# Nanobody mutations against a Bacillales pathogenicity island protein

The target is a pathogenicity island protein from Bacillales: MQETHYEFNIDDELRKLGLLVGISEEIYYCSISRISTLYLENFGTKWVAWRETYDLQNNKRVSYRTIADGSFELVAARTKNYLNYIKRKQGIK

The starting nanobody, numbered sequentially like the target: DVQLVESGGGLVQPGGSLRLSCAASGFTSRRYTMGWFRQAPGKEREFIGAIRVAVGIIYYAVSEKGRFTISRDNSKNTLYLQMNSLRPEDTAVYYCAASDEFAFYVPDEGNYGYWGQGTLVTVSS

Folding the sequences together gives this model.
């Protein structure tokens, strides 16, 4: 029987983007500022990348944005681009 | 069956401390949020804070920041609320709540489908 130790690994691909694993193959995340977090979530039929920001003074979510919605490949690519854009805007390499 | 059981309430003098516990059972994954709410007599229920279990991110109501601390023991599936420098205004029934959805507005009690029975905290001389 063939070994499968070298097959595609979603967790590793998303770690390359700087994401942390919440639940393997289901939920990934990273902080993009002190009050904003990006999430990447697998809904089975599609993946969604989204971010939210909380207003710490009023206990309100002041923004919720879908970054990408679709296949793993599309969502991963859009998330990579978004995170690179955020890093440049914040002056981080 | 999902169940949440609070404990640790009681009578305490102003300036005192209490630690509340919420034991959770019946969840089939870490894809849930646990939180604390309280309701003082004659007042609307208010959000204290919550944790998204899968990612460990904690959210606090601004008014409680610095006096109240949320923590979780993953091995016991138990959420804690450490309350310090208690005041008479903190007198309320404290509720543990949970949602099995991930992407929702955390302070909104309407998104929480599971509730404990509540534990009474009385802060008085």
């Amino acid at each position: 029987m063939q070994e499968t130790h070298y097959e595609f690994n979603i967790d590793d691909e998303l770690r390359k983007l700087g994401l942390l694993v919440g639940i393997s193959e289901e939920i990934y995340y990273c902080s993009i500022s002190r009050i904003s977090t990006l999430y990447l979530e697998n809904f089975g039929t599609k993946w969604v990348a989204w971010r939210e920001t909380y207003d710490l003074q009023n206990n309100k979510r002041v923004s919720y944005r879908t970054i990408a919605d679709g296949s793993f490949e599309l969502v991963a690519a859009r998330t990579k681009n978004y995170l690179n854009y955020i890093k440049r805007k914040q002056g981080i390499k | 069956d999902v169940q949440l059981v609070e404990s640790g309430g009681g009578l305490v003098q102003p300036g005192g401390s209490l630690r509340l516990s919420c034991a959770a059972s019946g969840f089939t994954s870490r894809r849930y949020t646990m939180g604390w709410f309280r309701q003082a007599p004659g007042k609307e229920r208010e959000f204290i804070g919550a944790i998204r279990v899968a990612v460990g991110i904690i959210y606090y109501a601004v008014s409680e920041k610095g006096r109240f601390t949320i923590s979780r023991d993953n091995s016991k599936n138990t959420l804690y609320l450490q309350m310090n420098s208690l005041r008479p205004e903190d007198t309320a029934v404290y509720y543990c709540a949970a949602s099995d959805e991930f992407a929702f507005y955390v302070p909104d009690e309407g998104n929480y489908g599971y509730w404990g029975q509540g534990t009474l905290v009385t802060v008085s001389s």

All structures and binding outcomes here are computed predictions, not measurements.

## Mutant 1

What do A103->S, Y105->A and V106->P do in the binder's CDR3? They are predicted to be strongly deleterious, so the starting design remains the template, the best design so far. The original residues lie against target W50, R61 and Y54 respectively, but the mutant has no reliable placement. Proline lacks an amide hydrogen, which could cost V106's backbone hydrogen bond to target Y54.

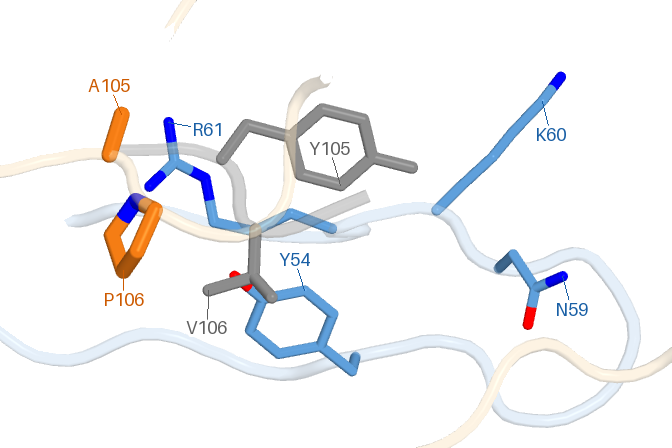
Y105->A and V106->P overlaid on the earlier pose, with old side chains gray, new ones orange, and target Y54, N59, K60 and R61 blue. Only one of the repeated predictions is pictured each time, with dashes for its possible hydrogen bonds; only those that persist from model to model count as bonds in the text.

## Mutant 2

How about R31->I in CDR1, with F102->V and P107->S in CDR3? This mutant is far inferior by the score, and its position is uncertain. Isoleucine cannot reproduce R31's salt bridges to target E26 and E41. Valine may fall short of target I27, Y39 and W50, and serine offers target Y54 less nonpolar surface than proline.

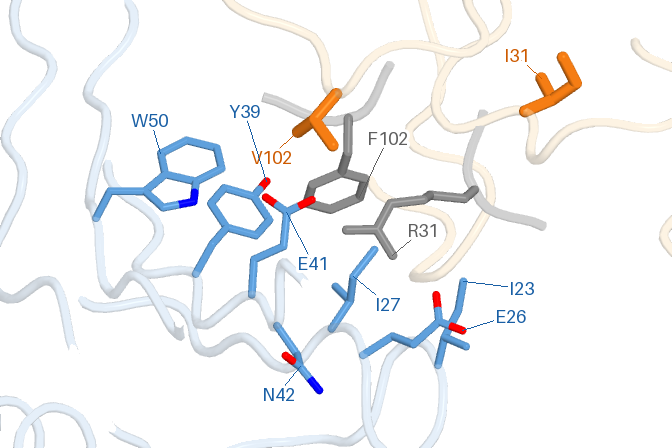
F102->V and R31->I overlaid on the earlier pose near target E26, I27, Y39, E41 and W50.

## Mutant 3

What follows from D100->E and A103->R in CDR3? The pair is predicted to be beneficial and enters the template. Position 100 makes no lasting contact either way, whereas R103 keeps alanine's contact with target W50 and adds a hydrogen bond to target T66. Binder Y59 and the F104 backbone also gain hydrogen bonds, to target E52 and Y64 respectively. Arginine, with its long stem and polar tip, is the likelier contributor, though it is not tested alone.

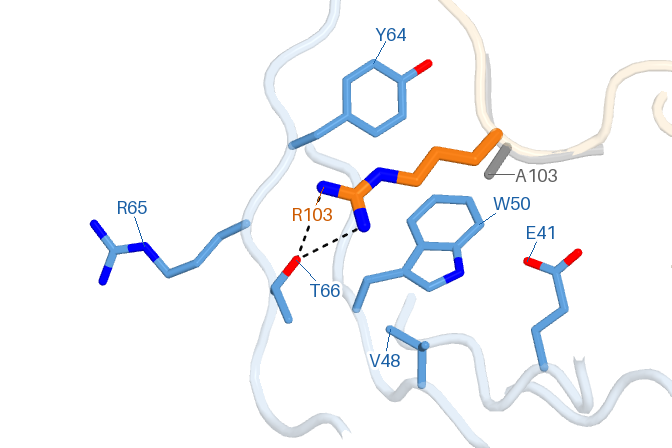
A103->R near target W50, Y64 and T66.

## Mutant 4

Where do F102->P, R103->S and Y105->S take CDR3? They are expected to reduce affinity sharply, and no dependable complex emerges. All three side chains shrink, plausibly uncovering a surface that includes target Y39, W50 and Y64.

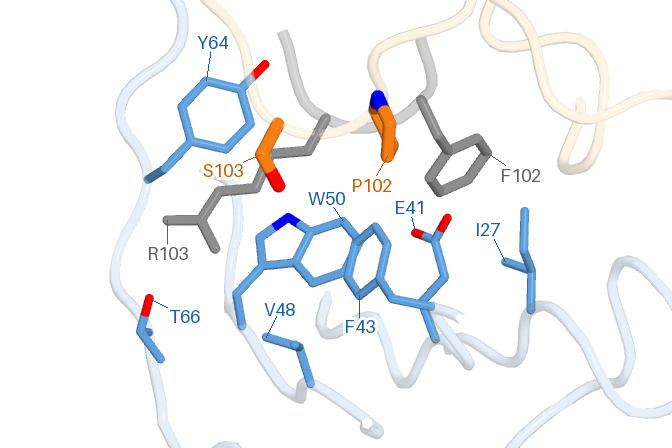
F102->P and R103->S near target I27, W50, Y64 and T66.

## Mutant 5

What if CDR3 receives E101->G and Y105->A? The result is inferior by the score. Position 101 has no persistent partner before or after. A105 trades tyrosine's packing against target V62 and Y64 for a backbone hydrogen bond to the latter, and binder R52 stops packing against target Y39. Lost packing or glycine's flexibility may outweigh the new contacts.

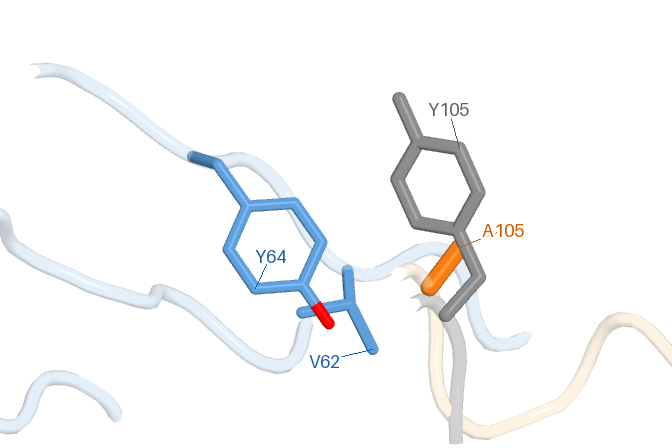
Y105->A beside target V62 and Y64.

## Mutant 6

How do R30->K in CDR1 and V106->A in CDR3 fare? They are predicted to be highly deleterious. Arginine hydrogen-bonds to the backbone of target G22, while lysine instead rests against target I23. Position 106 only grazes the target in both designs. The lost bond is a possible cause, suggesting that positive charge alone does not replace arginine here.

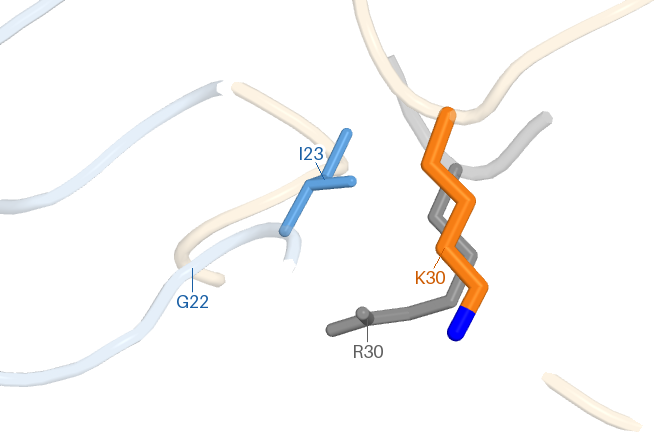
R30->K beside target G22 and I23.

## Mutant 7

What comes of R52->K in CDR2, with E101->R and Y105->P in CDR3? This mutant is superior by the score and becomes the template. K52 keeps the salt bridge to target E52 and packing with target Y39, but loses the hydrogen bond to that tyrosine. R101 finds no steady partner, and P105 only brushes target V62 and Y64. These contacts do not explain the gain, though proline might steady the loop.

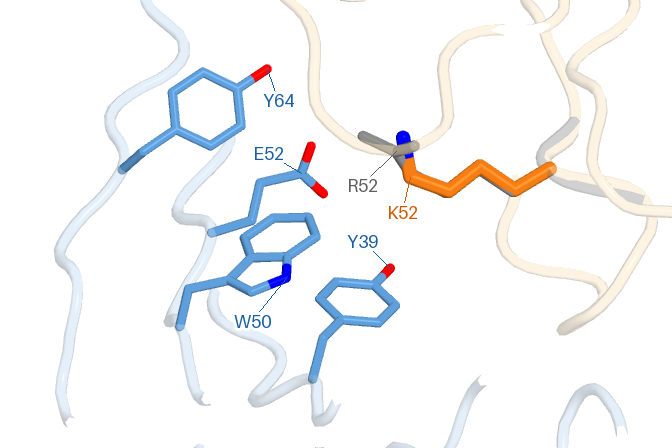
R52->K among target Y39, W50, E52 and Y64.

## Mutant 8

What happens when R31->I joins F104->H and P105->W in CDR3? Affinity is expected to fall steeply. H104 preserves the backbone bond to target Y64, and W105 leans on target V62. However, I31 gives up the salt bridges to target E26 and E41, and binder R30 loses its bond to target G22. New contacts from binder Y32 apparently do not compensate.

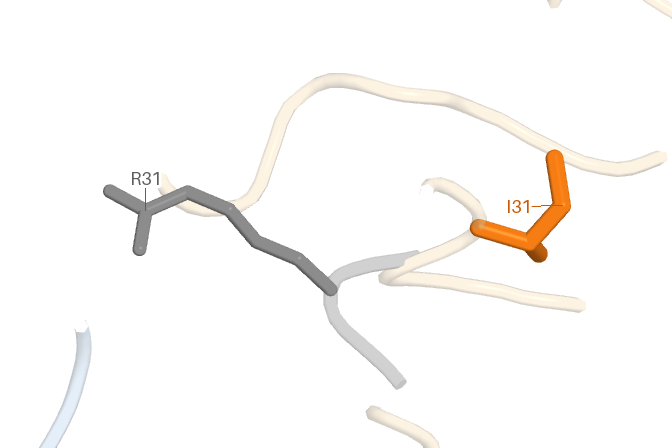
R31->I, with the old binder overlaid on the new pose and no target residue close enough to draw.

## Mutant 9

How does the template respond to R30->I and R103->F? The mutant is far inferior by the score and cannot be placed with confidence. Neither new side chain can donate a hydrogen bond, so the arginines' links to target G22 and T66 are presumably lost.

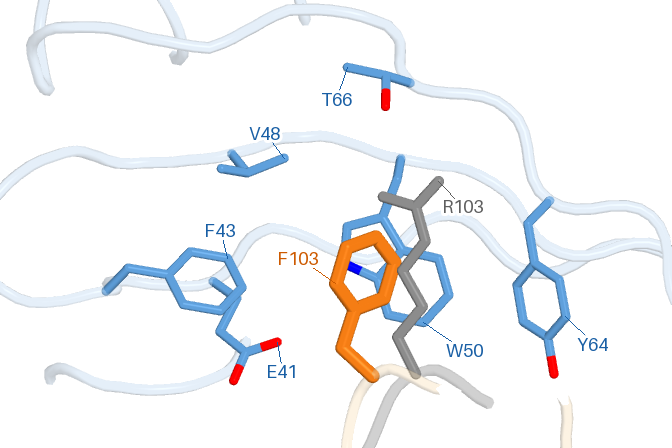
R103->F near target W50, Y64 and T66.

## Mutant 10

What about K52->D and I57->E in CDR2, together with R103->I? The prediction is strongly deleterious, with no settled binding mode. Aspartate may repel target E52, lysine's former partner, and glutamate puts charge where isoleucine meets target T37 and Y39. The I103 side chain also cannot hydrogen-bond to target T66.

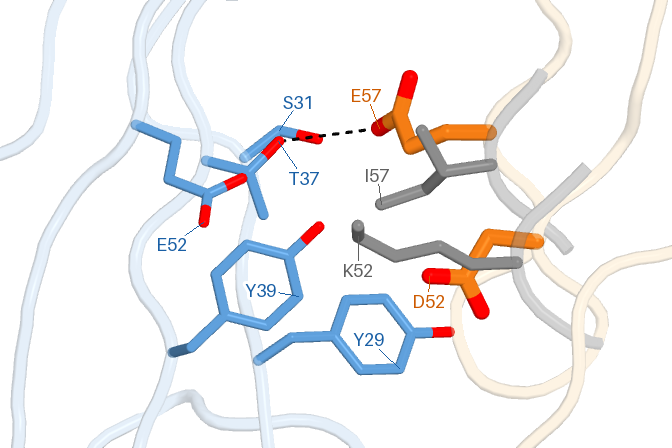
I57->E and K52->D near target Y29, T37, Y39 and E52.

## Mutant 11

What is the effect of R30->F with R103->L? They are expected to reduce affinity greatly. F30 merely skims target I23, without the bond to target G22. L103 still lies against target W50 and Y64 but loses target T66. Nonpolar contact thus seems an incomplete substitute for arginine at one or both positions.

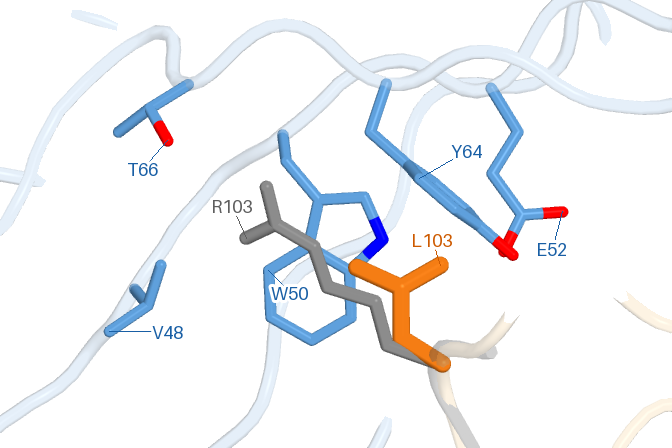
R103->L beside target W50, Y64 and T66.

## Mutant 12

How do Y59->L in CDR2 and R103->P in CDR3 compare with the template? By the score they are far inferior, and the binding geometry is unresolved. Leucine lacks the hydroxyl that bonds to target E52 and the ring that meets target Y54. Proline removes arginine's reach toward target T66 and may distort the loop.

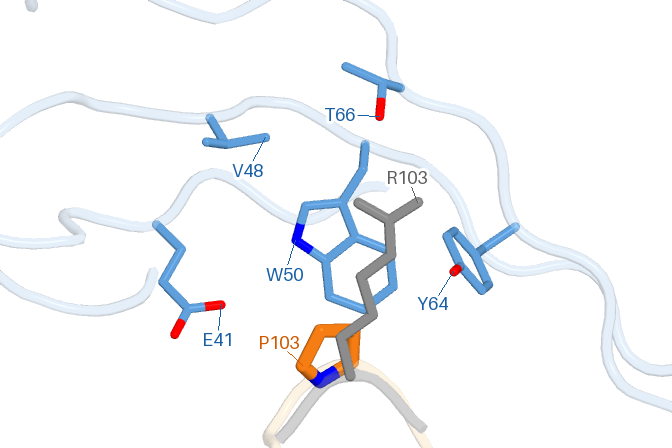
R103->P near target W50, Y64 and T66.

## Mutant 13

What do Y59->D, F102->L and F104->E bring? Together they are predicted to be deleterious. D59 still touches target Y54 but loses target E52, which it may repel. L102 retains target I27 and W50 but not Y39, and E104 loses the backbone bond to target Y64. Any of the three could contribute.

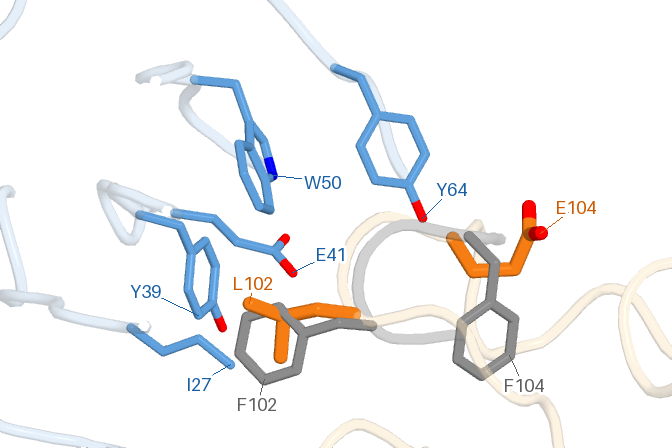
F102->L and F104->E near target I27, Y39, W50 and Y64.

## Mutant 14

And R31->I with R103->M and P105->V? A large drop in affinity is expected, and no trustworthy placement results. The new side chains cannot supply the salt bridges to target E26 and E41 or arginine's bond to target T66. Valine also releases the backbone constraint of a proline that makes only light contact.

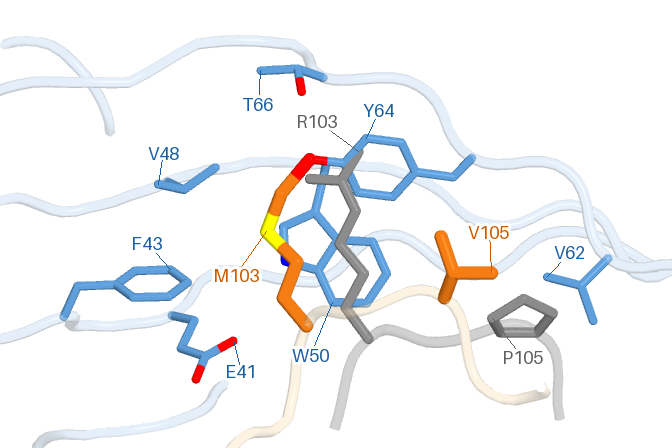
R103->M and P105->V near target W50, V62, Y64 and T66.

## Mutant 15

What happens with F102->L, F104->V and P107->N in CDR3? They are expected to enhance affinity, and all three are carried forward. L102 covers target I27, Y39 and W50 as phenylalanine does, and adds target E41. V104 keeps the backbone bond to target Y64, which needs no aromatic ring, while N107 gives up proline's packing with target Y54 and V62.

Binder R31 gains a hydrogen bond to the backbone of target N42, and binder Y59 gains one to target Y39. Since mutant 13 also carries L102, its setback more likely comes from its acidic mutations.

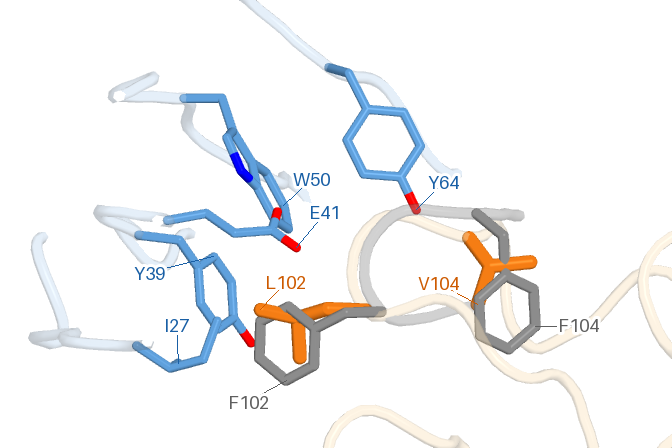
F102->L and F104->V among target I27, Y39, E41, W50 and Y64.

## Mutant 16

How does R103->L fare alongside P105->N? The pair is inferior by the score. Leucine again keeps target W50 and Y64 but loses the bond to target T66. N105 leaves proline's partners, target V62 and Y64, to bond with target R61. Binder V104 and Y60 lose backbone bonds while V106 gains one, suggesting a less favorable seating.

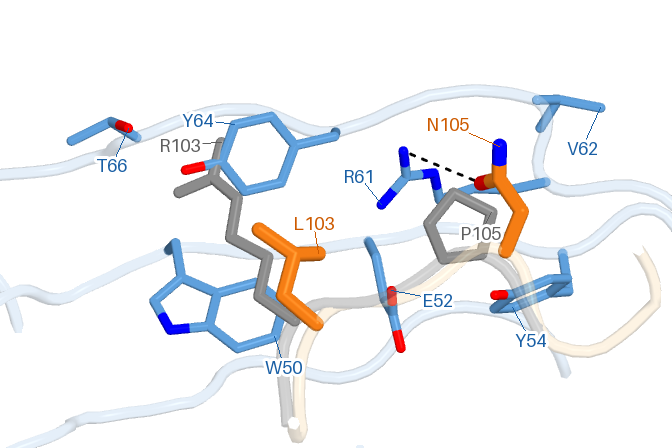
R103->L and P105->N near target W50, R61, V62, Y64 and T66.

## Mutant 17

What of K52->H in CDR2 and V106->I in CDR3? They are predicted to be deleterious, and the template stands. I106 meets target Y54 as valine does, but histidine, usually uncharged, replaces the salt bridge to target E52 with a hydrogen bond and packing. Binder V55 and Y59 also lose bonds to target Y29 and Y39. The missing positive charge is a plausible cause.

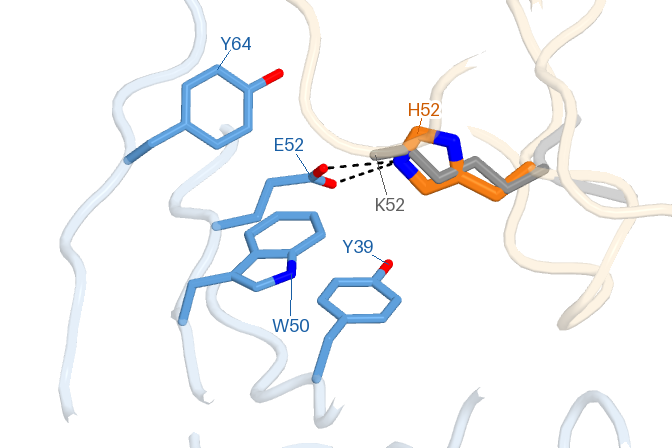
K52->H among target Y39, W50, E52 and Y64.

## What the target wants

The best design overall is mutant 15, far superior to the start by the score: DVQLVESGGGLVQPGGSLRLSCAASGFTSRRYTMGWFRQAPGKEREFIGAIKVAVGIIYYAVSEKGRFTISRDNSKNTLYLQMNSLRPEDTAVYYCAASERLRVPVNDEGNYGYWGQGTLVTVSS

It carries R52->K, D100->E, E101->R, F102->L, A103->R, F104->V, Y105->P and P107->N, and its interface is predicted with confidence.

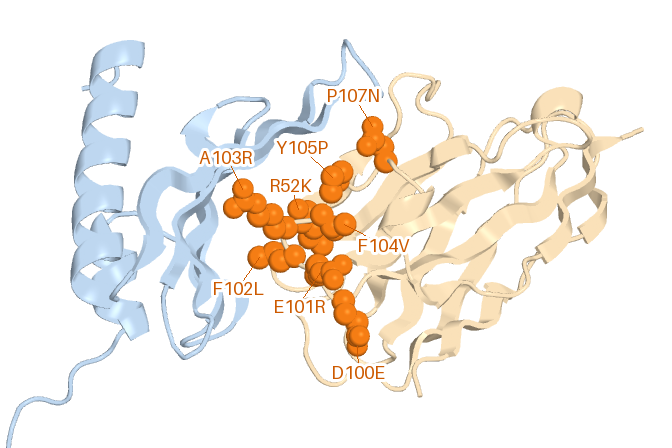
The final complex, with the target pale blue, the binder pale orange and side chains that differ from the start as orange spheres.

In CDR1, the predictions favor arginines at 30 and 31, the first for the backbone of target G22 and the second for acidic target E26 and E41. In CDR2, they favor a positive charge at 52 facing target E52, nonpolar residues at 54, 55 and 57 over target I23, Y29 and Y39, and a tyrosine at 59 that both packs and hydrogen-bonds.

In CDR3, they favor leucine or phenylalanine at 102 against target I27, Y39 and W50, and arginine at 103 to lie along target W50 and Y64 while reaching T66. Position 104 bonds through its backbone, and binder P105 and V106 cover target V62, Y64 and Y54.

Because the mutations come in groups, these individual preferences are inferences. With that limit, the predictions favor avoiding nonpolar replacements for the binder's arginines at 30, 31 and 103, valine or proline at 102, and acidic side chains at 52, 57, 59 and 104.